Interviewer: The target is a protein-tyrosine-phosphatase from the Parcubacteria group.

Target sequence: MEKKLVLTVCSGNIQRSVIAQLCLSRELVNIGREAEFEVISRGIQGTMGTDDPKFPNLRYYSTEYGHTEPCLREIGIEIPVDQKATVIDEEIVERASLILVMEDDVFHTKKTPKGELMSLVAQFPEHAYKMRLFMELVGKQKDVADCYGKDDADFHRQMVMDINEGARDGIRTMIRWVEELEADKERRFGNG

Starting binder sequence: MESEEELKKRLREARFPMQYIQLAAEYGKYYGKEGWIEVLELILEVTDSEKVKEAARVILKKLR

Folding the sequences together gives this model.
């Protein structure tokens, strides 16, 4: 009936979370499970009165896109021309069965320019139980590198290859987590 | 609720910083405000991670 929702999150919803969304969606098709799961992406930039990203789509960040696009072609991924950075809100967080966070600072410590915590744990603490660091899909305690402002092709390549590895090798783990989280929800909250 | 010993065992088995807050959120969803407070206070006691402690303190402040 309705697909189970997986949400990928980075700061701006320009690069990392979009690429993760695309790679995970590709892997769902590859294993024939795309009718059961949907992957979308969001950013925390724009919440709590912070400014939106400078541009809504990676294609308009000429340096970053120039380095990232060749790597994306190698893995069969293309940033949609109509991709638009979209801010996270309570509705989509509640709908998600699983939230994959591209870096730890977005989960724990990200702050507004005024010094207020804007991290996912600060804004959506009751949903933290279904949040995971993206590279945990392959058992790694590491961030996916933030390549914003980096004029370094190797940095961008490493970021893309980490995401591709996480999605390819971790797609069955992602599915298992969604199923466990949904099953636990039904069993454990009988009076809540 | 789980016994305090069972809860401490799960906290000691956590391998990534996010797992501490994930466990607290599980208890919050299952047992409500009291479940949140119990696990977050244990986290402050047992973790060496300042990132995890800061997250725990933020959530505790919102609960009180």
């Amino acid at each position: 009936m309705e697909k189970k929702l997986v949400l990928t999150v980075c700061s701006g919803n320009i690069q990392r979370s979009v690429i993760a969304q695309l790679c995970l969606s590709r892997e769902l098709v590859n294993i024939g499970r795309e009718a059961e799961f949907e992957v979308i992406s969001r950013g925390i930039q724009g919440t709590m009165g912070t400014d939106d990203p400078k541009f809504p789509n990676l294609r308009y960040y000429s340096t970053e896109y120039g380095h990232t696009e060749p790597c994306l072609r190698e893995i069969g991924i293309e940033i949609p021309v109509d991709q638009k950075a979209t801010v996270i809100d309570e509705e989509i967080v509640e709908r998600a069965s699983l939230i994959l966070v591209m870096e730890d600072d977005v989960f724990h410590t990200k702050k507004t320019p005024k010094g207020e915590l804007m991290s996912l744990v600060a804004q959506f603490p009751e949903h933290a139980y279904k949040m995971r660091l993206f590279m945990e899909l392959v058992g790694k305690q590491k961030d996916v590198a933030d390549c914003y402002g980096k004029d370094d092709a190797d940095f961008h390549r490493q970021m893309v290859m980490d995401i591709n590895e996480g999605a390819r090798d971790g797609i069955r783990t992602m599915i298992r987590w969604v199923e466990e989280l949904e099953a636990d929800k039904e069993r454990r909250f009988g009076n809540g | 609720m789980e016994s305090e010993e069972e809860l401490k065992k799960r906290l000691r088995e956590a391998r990534f910083p996010m797992q501490y807050i994930q466990l607290a959120a599980e208890y919050g969803k299952y047992y409500g405000k009291e479940g949140w407070i119990e696990v977050l206070e244990l986290i402050l006691e047992v973790t060496d991670s300042e990132k995890v402690k800061e997250a725990a303190r933020v959530i505790l402040k919102k609960l009180r």

Designer: All structures and outcomes here are model predictions, untested by experiment.

Interviewer: The first variant is Q22M+E26A, in binder helix 2. Q22 hydrogen-bonds to the backbone of target M131, and E26 forms a salt bridge with target R188. What happens?

Designer: The calculation strongly disfavors it and finds no reliable binding arrangement. Neither replacement can keep the original polar interaction, which may explain the loss, but their effects cannot be separated.

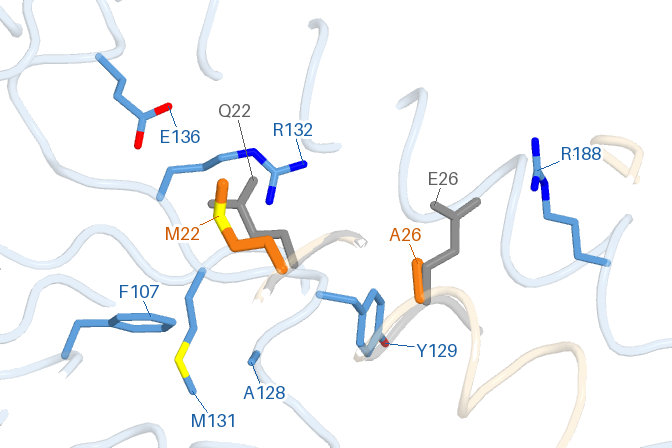
Q22M+E26A overlaid on the earlier pose near target M131 and R188, with old side chains gray, new ones orange and target residues blue. Only one of the repeated predictions is pictured each time, with dashes for its possible hydrogen bonds; the discussion ignores those that don't recur across predictions.

Interviewer: In binder helix 4, I59 rests against target V121 and P125. What about I59W?

Designer: It is expected to reduce affinity greatly. No convincing complex emerges, probably because tryptophan is too bulky for this spot.

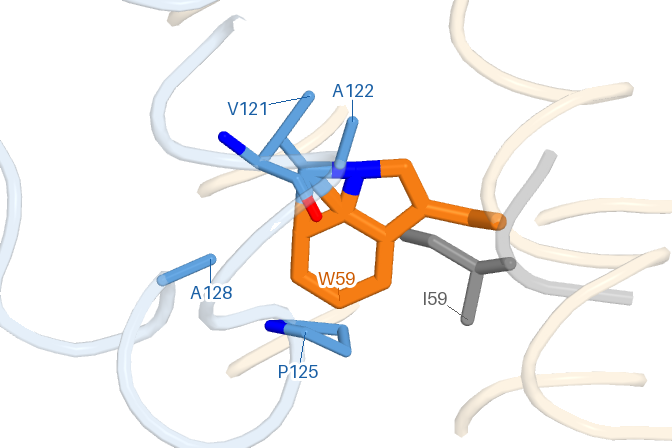
I59W beside target V121, A122 and P125.

Interviewer: And Q22R alone, replacing the glutamine that bonds to target M131?

Designer: That is favored and becomes the working design. Arginine keeps the backbone hydrogen bond, lies against target Y129 and R132, and forms a salt bridge with target E136. Those additions plausibly outweigh the nearby positive charge of R132.

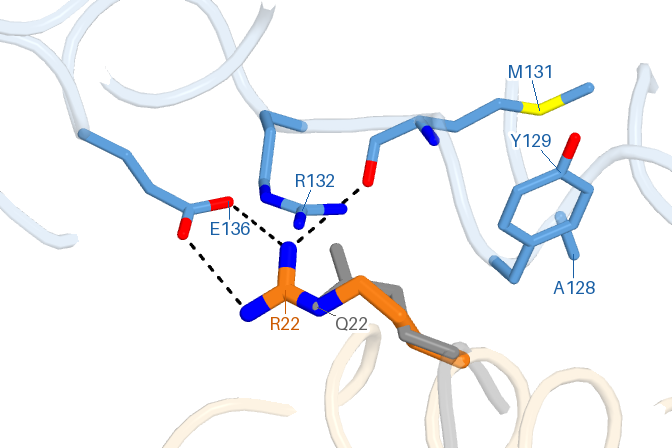
Q22R with target Y129, M131, R132 and E136.

Interviewer: Next is F16M+R22E+K29A+E54Y. Besides R22, this changes the binder's loop residue F16, touching target L133 and Q141; K29, touching target Y129; and E54, touching target K111 and L117.

Designer: The combination is heavily disfavored, with no dependable placement on the target. Glutamate at binder position 22 could repel target E136, though any of the four mutations may contribute.

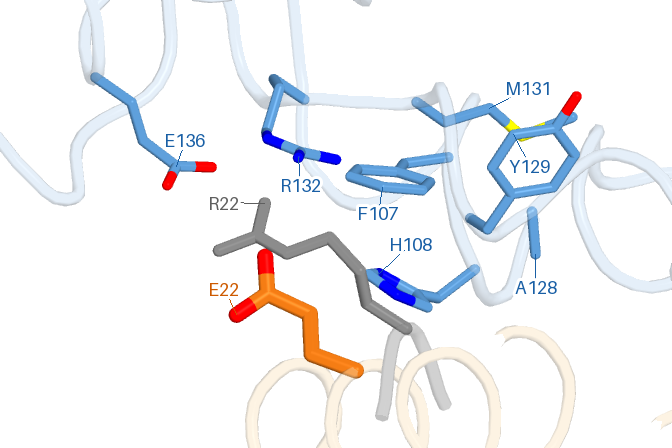
R22E near target M131, R132 and E136.

Interviewer: K62, in binder helix 4, hydrogen-bonds to the backbone of target A122. How does K62T fare?

Designer: Predicted affinity falls sharply, and the binding geometry becomes uncertain. Threonine probably lacks lysine's reach, and its branched side chain is less suited to a helix.

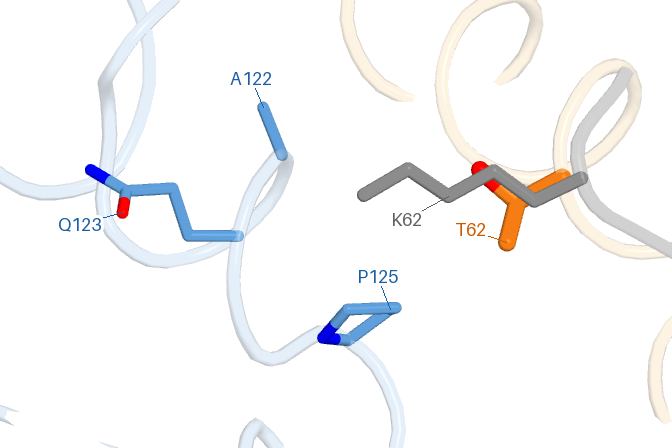
K62T overlaid on the earlier pose near target A122, Q123 and P125.

Interviewer: On that helix, E54 forms a salt bridge with target K111 and leans on target L117. What does E54D do?

Designer: It is expected to reduce affinity. Aspartate makes no lasting target contact. Since the charge is unchanged, the shorter side chain is the likely cause.

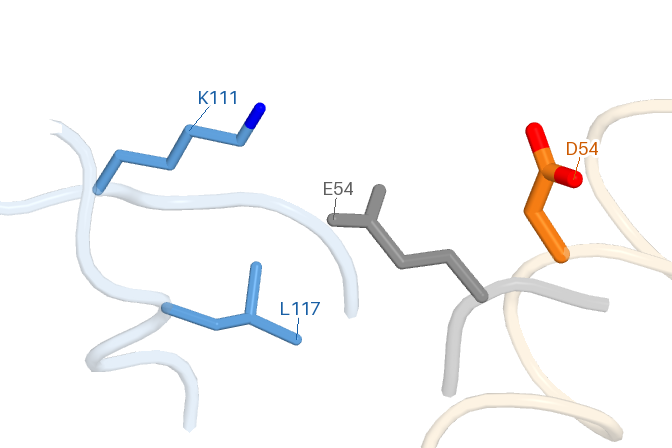
E54D beside target K111 and L117.

Interviewer: Consider R22I+K51N. Binder R22 bonds to target M131 and E136, while K51, in helix 4, pairs with target D104 and touches target T109.

Designer: The calculation strongly disfavors the pair and cannot settle on a bound structure. Both mutations remove a positive charge facing a target carboxylate. That is a plausible cause, with each one's share unknown.

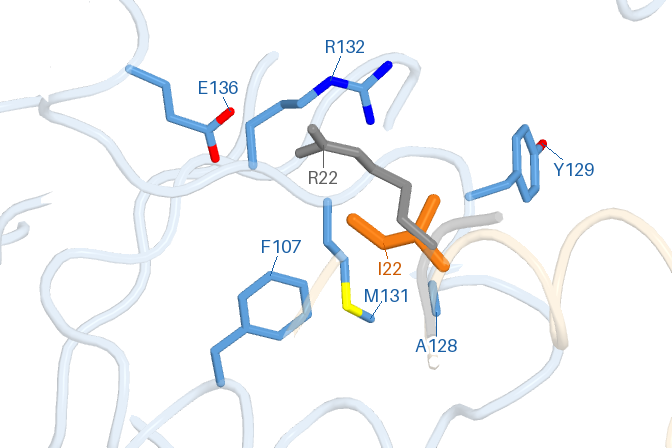
R22I near target Y129, M131 and E136.

Interviewer: Binder P17, at the start of helix 2, hydrogen-bonds through its backbone to target H108. What about P17K?

Designer: A large drop in affinity is expected, and no trustworthy complex appears. Lysine could make the same backbone bond, so that contact doesn't explain it. Proline's rigidity may help shape the start of the helix.

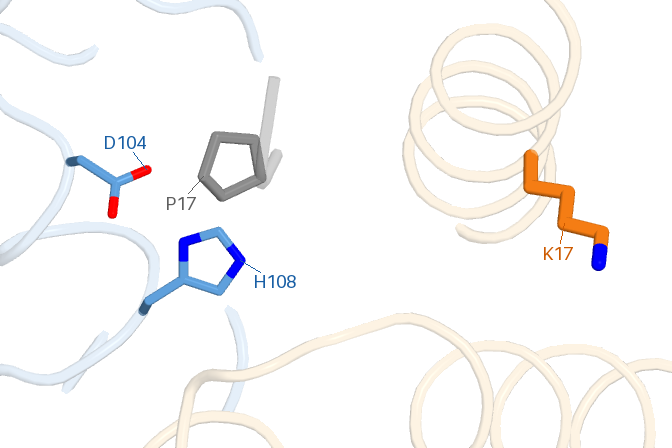
P17K overlaid on the earlier pose near target D104 and H108.

Interviewer: Next door, binder F16 lies against target L133 and Q141. What comes of F16Y?

Designer: Predicted affinity is essentially unchanged, so the working design keeps phenylalanine. Tyrosine retains only the Q141 contact, and binder P17 loses its bond to target H108. The added hydroxyl seems to offer nothing useful.

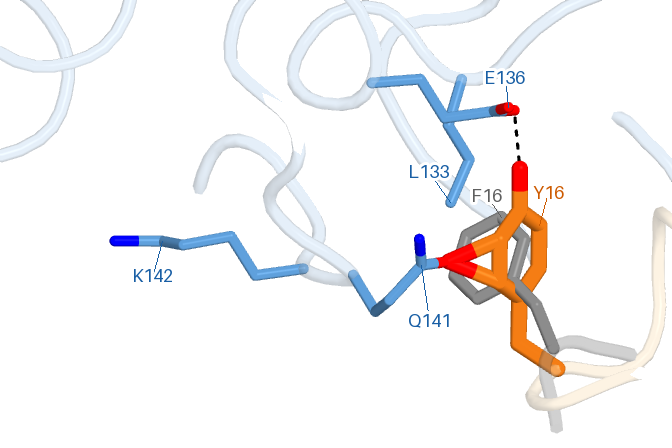
F16Y with target L133, E136 and Q141.

Interviewer: Now A25S+W36Q+L40A+L60I. Binder A25, in helix 2, touches target A128 and Y129, and W36, in helix 3, touches target P125. Binder L40 and L60 have no consistent target contact.

Designer: This variant is favored, and all four mutations enter the working design. S25 keeps alanine's contacts and hydrogen-bonds to the backbone of target E126, A128 and Y129. Q36 bonds to the backbone of target P125, while A40 and I60 stay off the interface. Elsewhere, binder K29 gains a salt bridge with target D184, and K62 trades its A122 bond for contact with target Q123 and P125.

This stretch of target backbone seems to welcome polar partners, although no single mutation can take the credit.

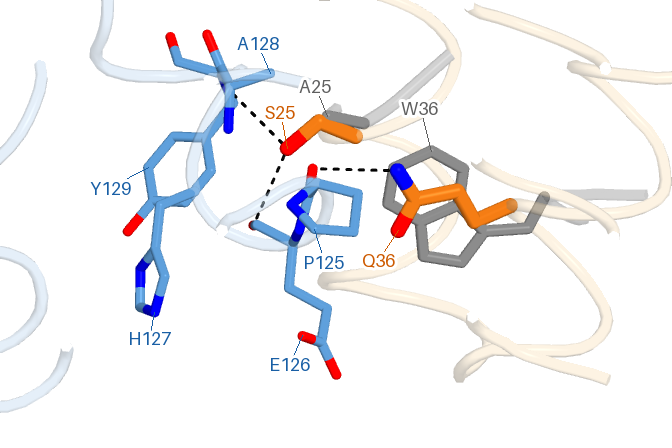
A25S+W36Q beside target P125, E126, A128 and Y129.

Interviewer: What about E38R+I59V? Binder E38, in helix 3, has no stable target partner, and I59 now touches target V121.

Designer: Together they are expected to enhance affinity, and both are kept. R38 also lacks a target partner, while V59 sits against target P125 and binder L63 loses its contact there. The contacts don't clearly explain the gain. Valine may fit more comfortably, or the charge reversal may act indirectly.

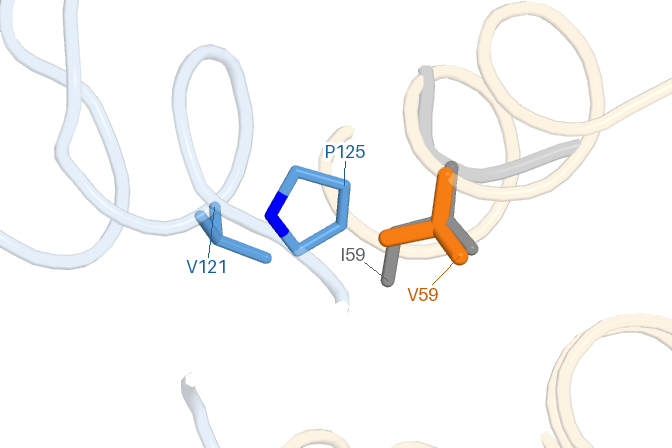
I59V with target V121 and P125.

Interviewer: Binder E26 now only grazes target Y129. How does E26L do?

Designer: The calculation favors it, so it joins the working design. Leucine settles against Y129, whose aromatic ring probably suits a nonpolar neighbor better than a carboxylate. Binder K29 also gains hydrogen bonds to the backbone of target D184 and R187, plus contact with target K185.

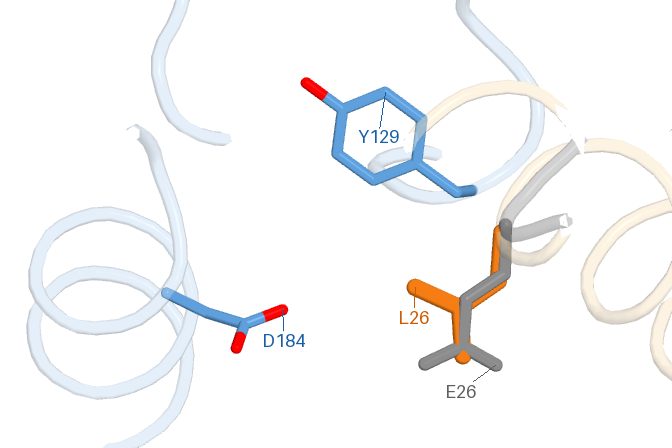
E26L near target Y129 and D184.

Interviewer: In binder helix 4, A55 sits against target V121. And A55V?

Designer: It is disfavored. Valine merely brushes target H108, L117 and V121, while binder F16, M18 and I21 lose contacts with target E136, R132 and F107, respectively. Some contacts form elsewhere, suggesting that the extra bulk shifts the binder's seating.

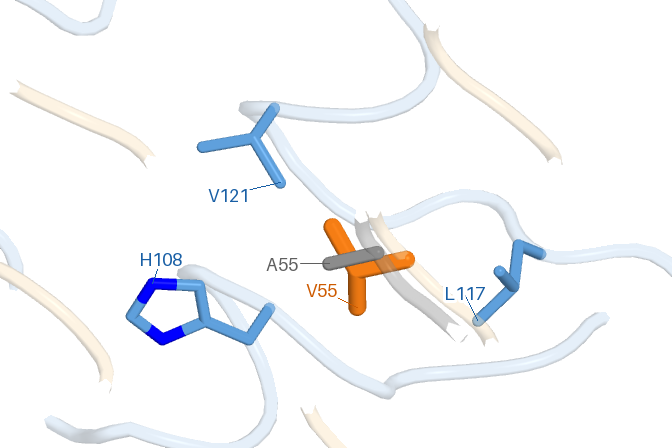
A55V beside target H108, L117 and V121.

Interviewer: Take F16Q+K29R+K51L+K62Q. Binder F16 touches target E136 and Q141, and K29 engages target Y129, D184, K185, R187 and R188. Binder K51 pairs with target D104, and K62 rests on target P125.

Designer: This is expected to reduce affinity severely, leaving no well-defined complex. Losing an aromatic contact and the D104 salt bridge could both matter, as could disturbing the network around K29, but the causes are entangled.

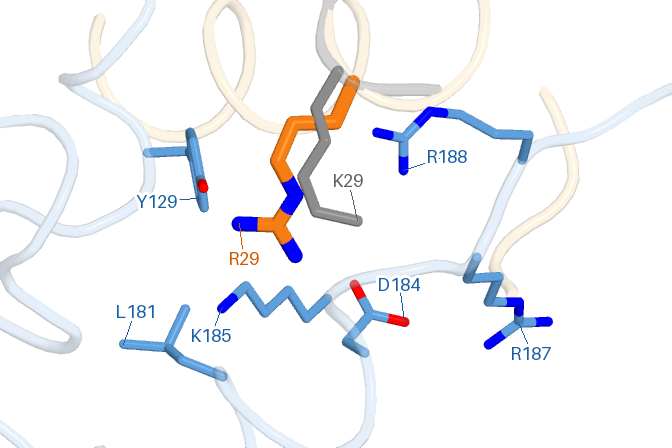
K29R overlaid on the earlier pose near target Y129, D184, R187 and R188.

Interviewer: What about K29N alone, replacing the lysine that forms a salt bridge with target D184 and bonds to the nearby backbone?

Designer: The calculation disfavors it. Asparagine touches target Y129 and R188 but makes none of those polar bonds, and binder Y30 loses its backbone bond to target F189. Lysine's length and charge probably both help here.

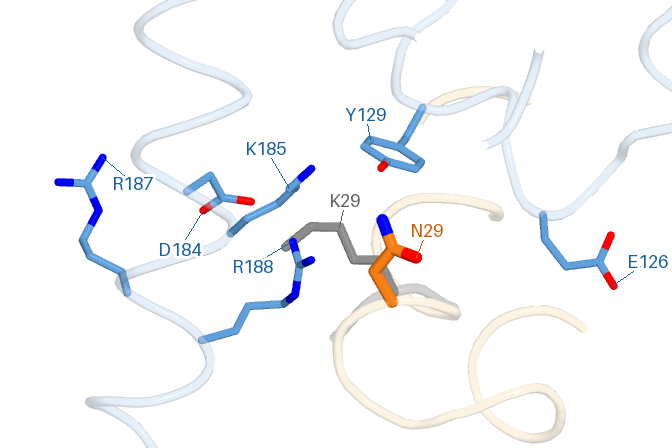
K29N with target Y129, D184 and R188.

Interviewer: Which design comes out best overall?

Designer: The one carrying Q22R+A25S+E26L+W36Q+E38R+L40A+I59V+L60I. It is strongly favored over the start, and its interface is predicted with confidence.

Final binder sequence: MESEEELKKRLREARFPMQYIRLASLYGKYYGKEGQIRVAELILEVTDSEKVKEAARVVIKKLR

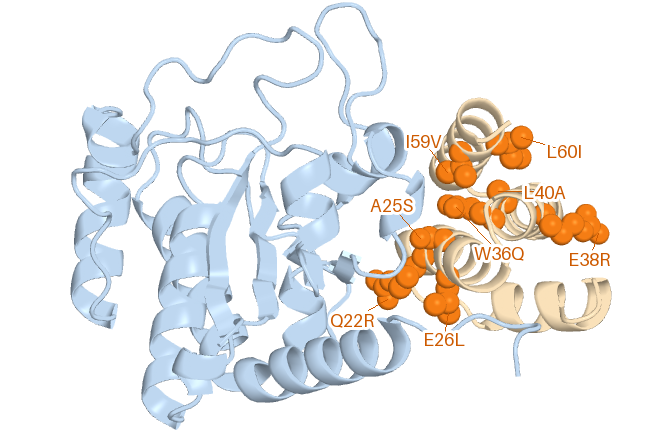
The final complex, with the target pale blue, the binder pale orange and side chains that differ from the start as orange spheres.

Interviewer: So what does this target want from a binder?

Designer: The predictions favor an interface carried by binder helices 2 and 4. On helix 2, they favor arginine at 22 to reach target M131 and E136, a nonpolar leucine at 26 against target Y129, and lysine at 29 for target D184. Serine at 25 and helix 3's glutamine at 36 supply hydrogen bonds to the target backbone, though their support comes from a combined variant. Proline is preferred at 17, and either phenylalanine or tyrosine serves at 16. Binder M18, I21, Y30 and Y31 add packing, but no variant probes them.

On helix 4, the modelled fit uses compact nonpolar residues at 55 and 59, facing target V121 and P125, and long charged ones at 51, 54 and 62. The predictions argue against adding bulk at 55 or 59, shortening the side chains at 29, 54 or 62 and, less certainly, removing the positive charges at 22 and 51.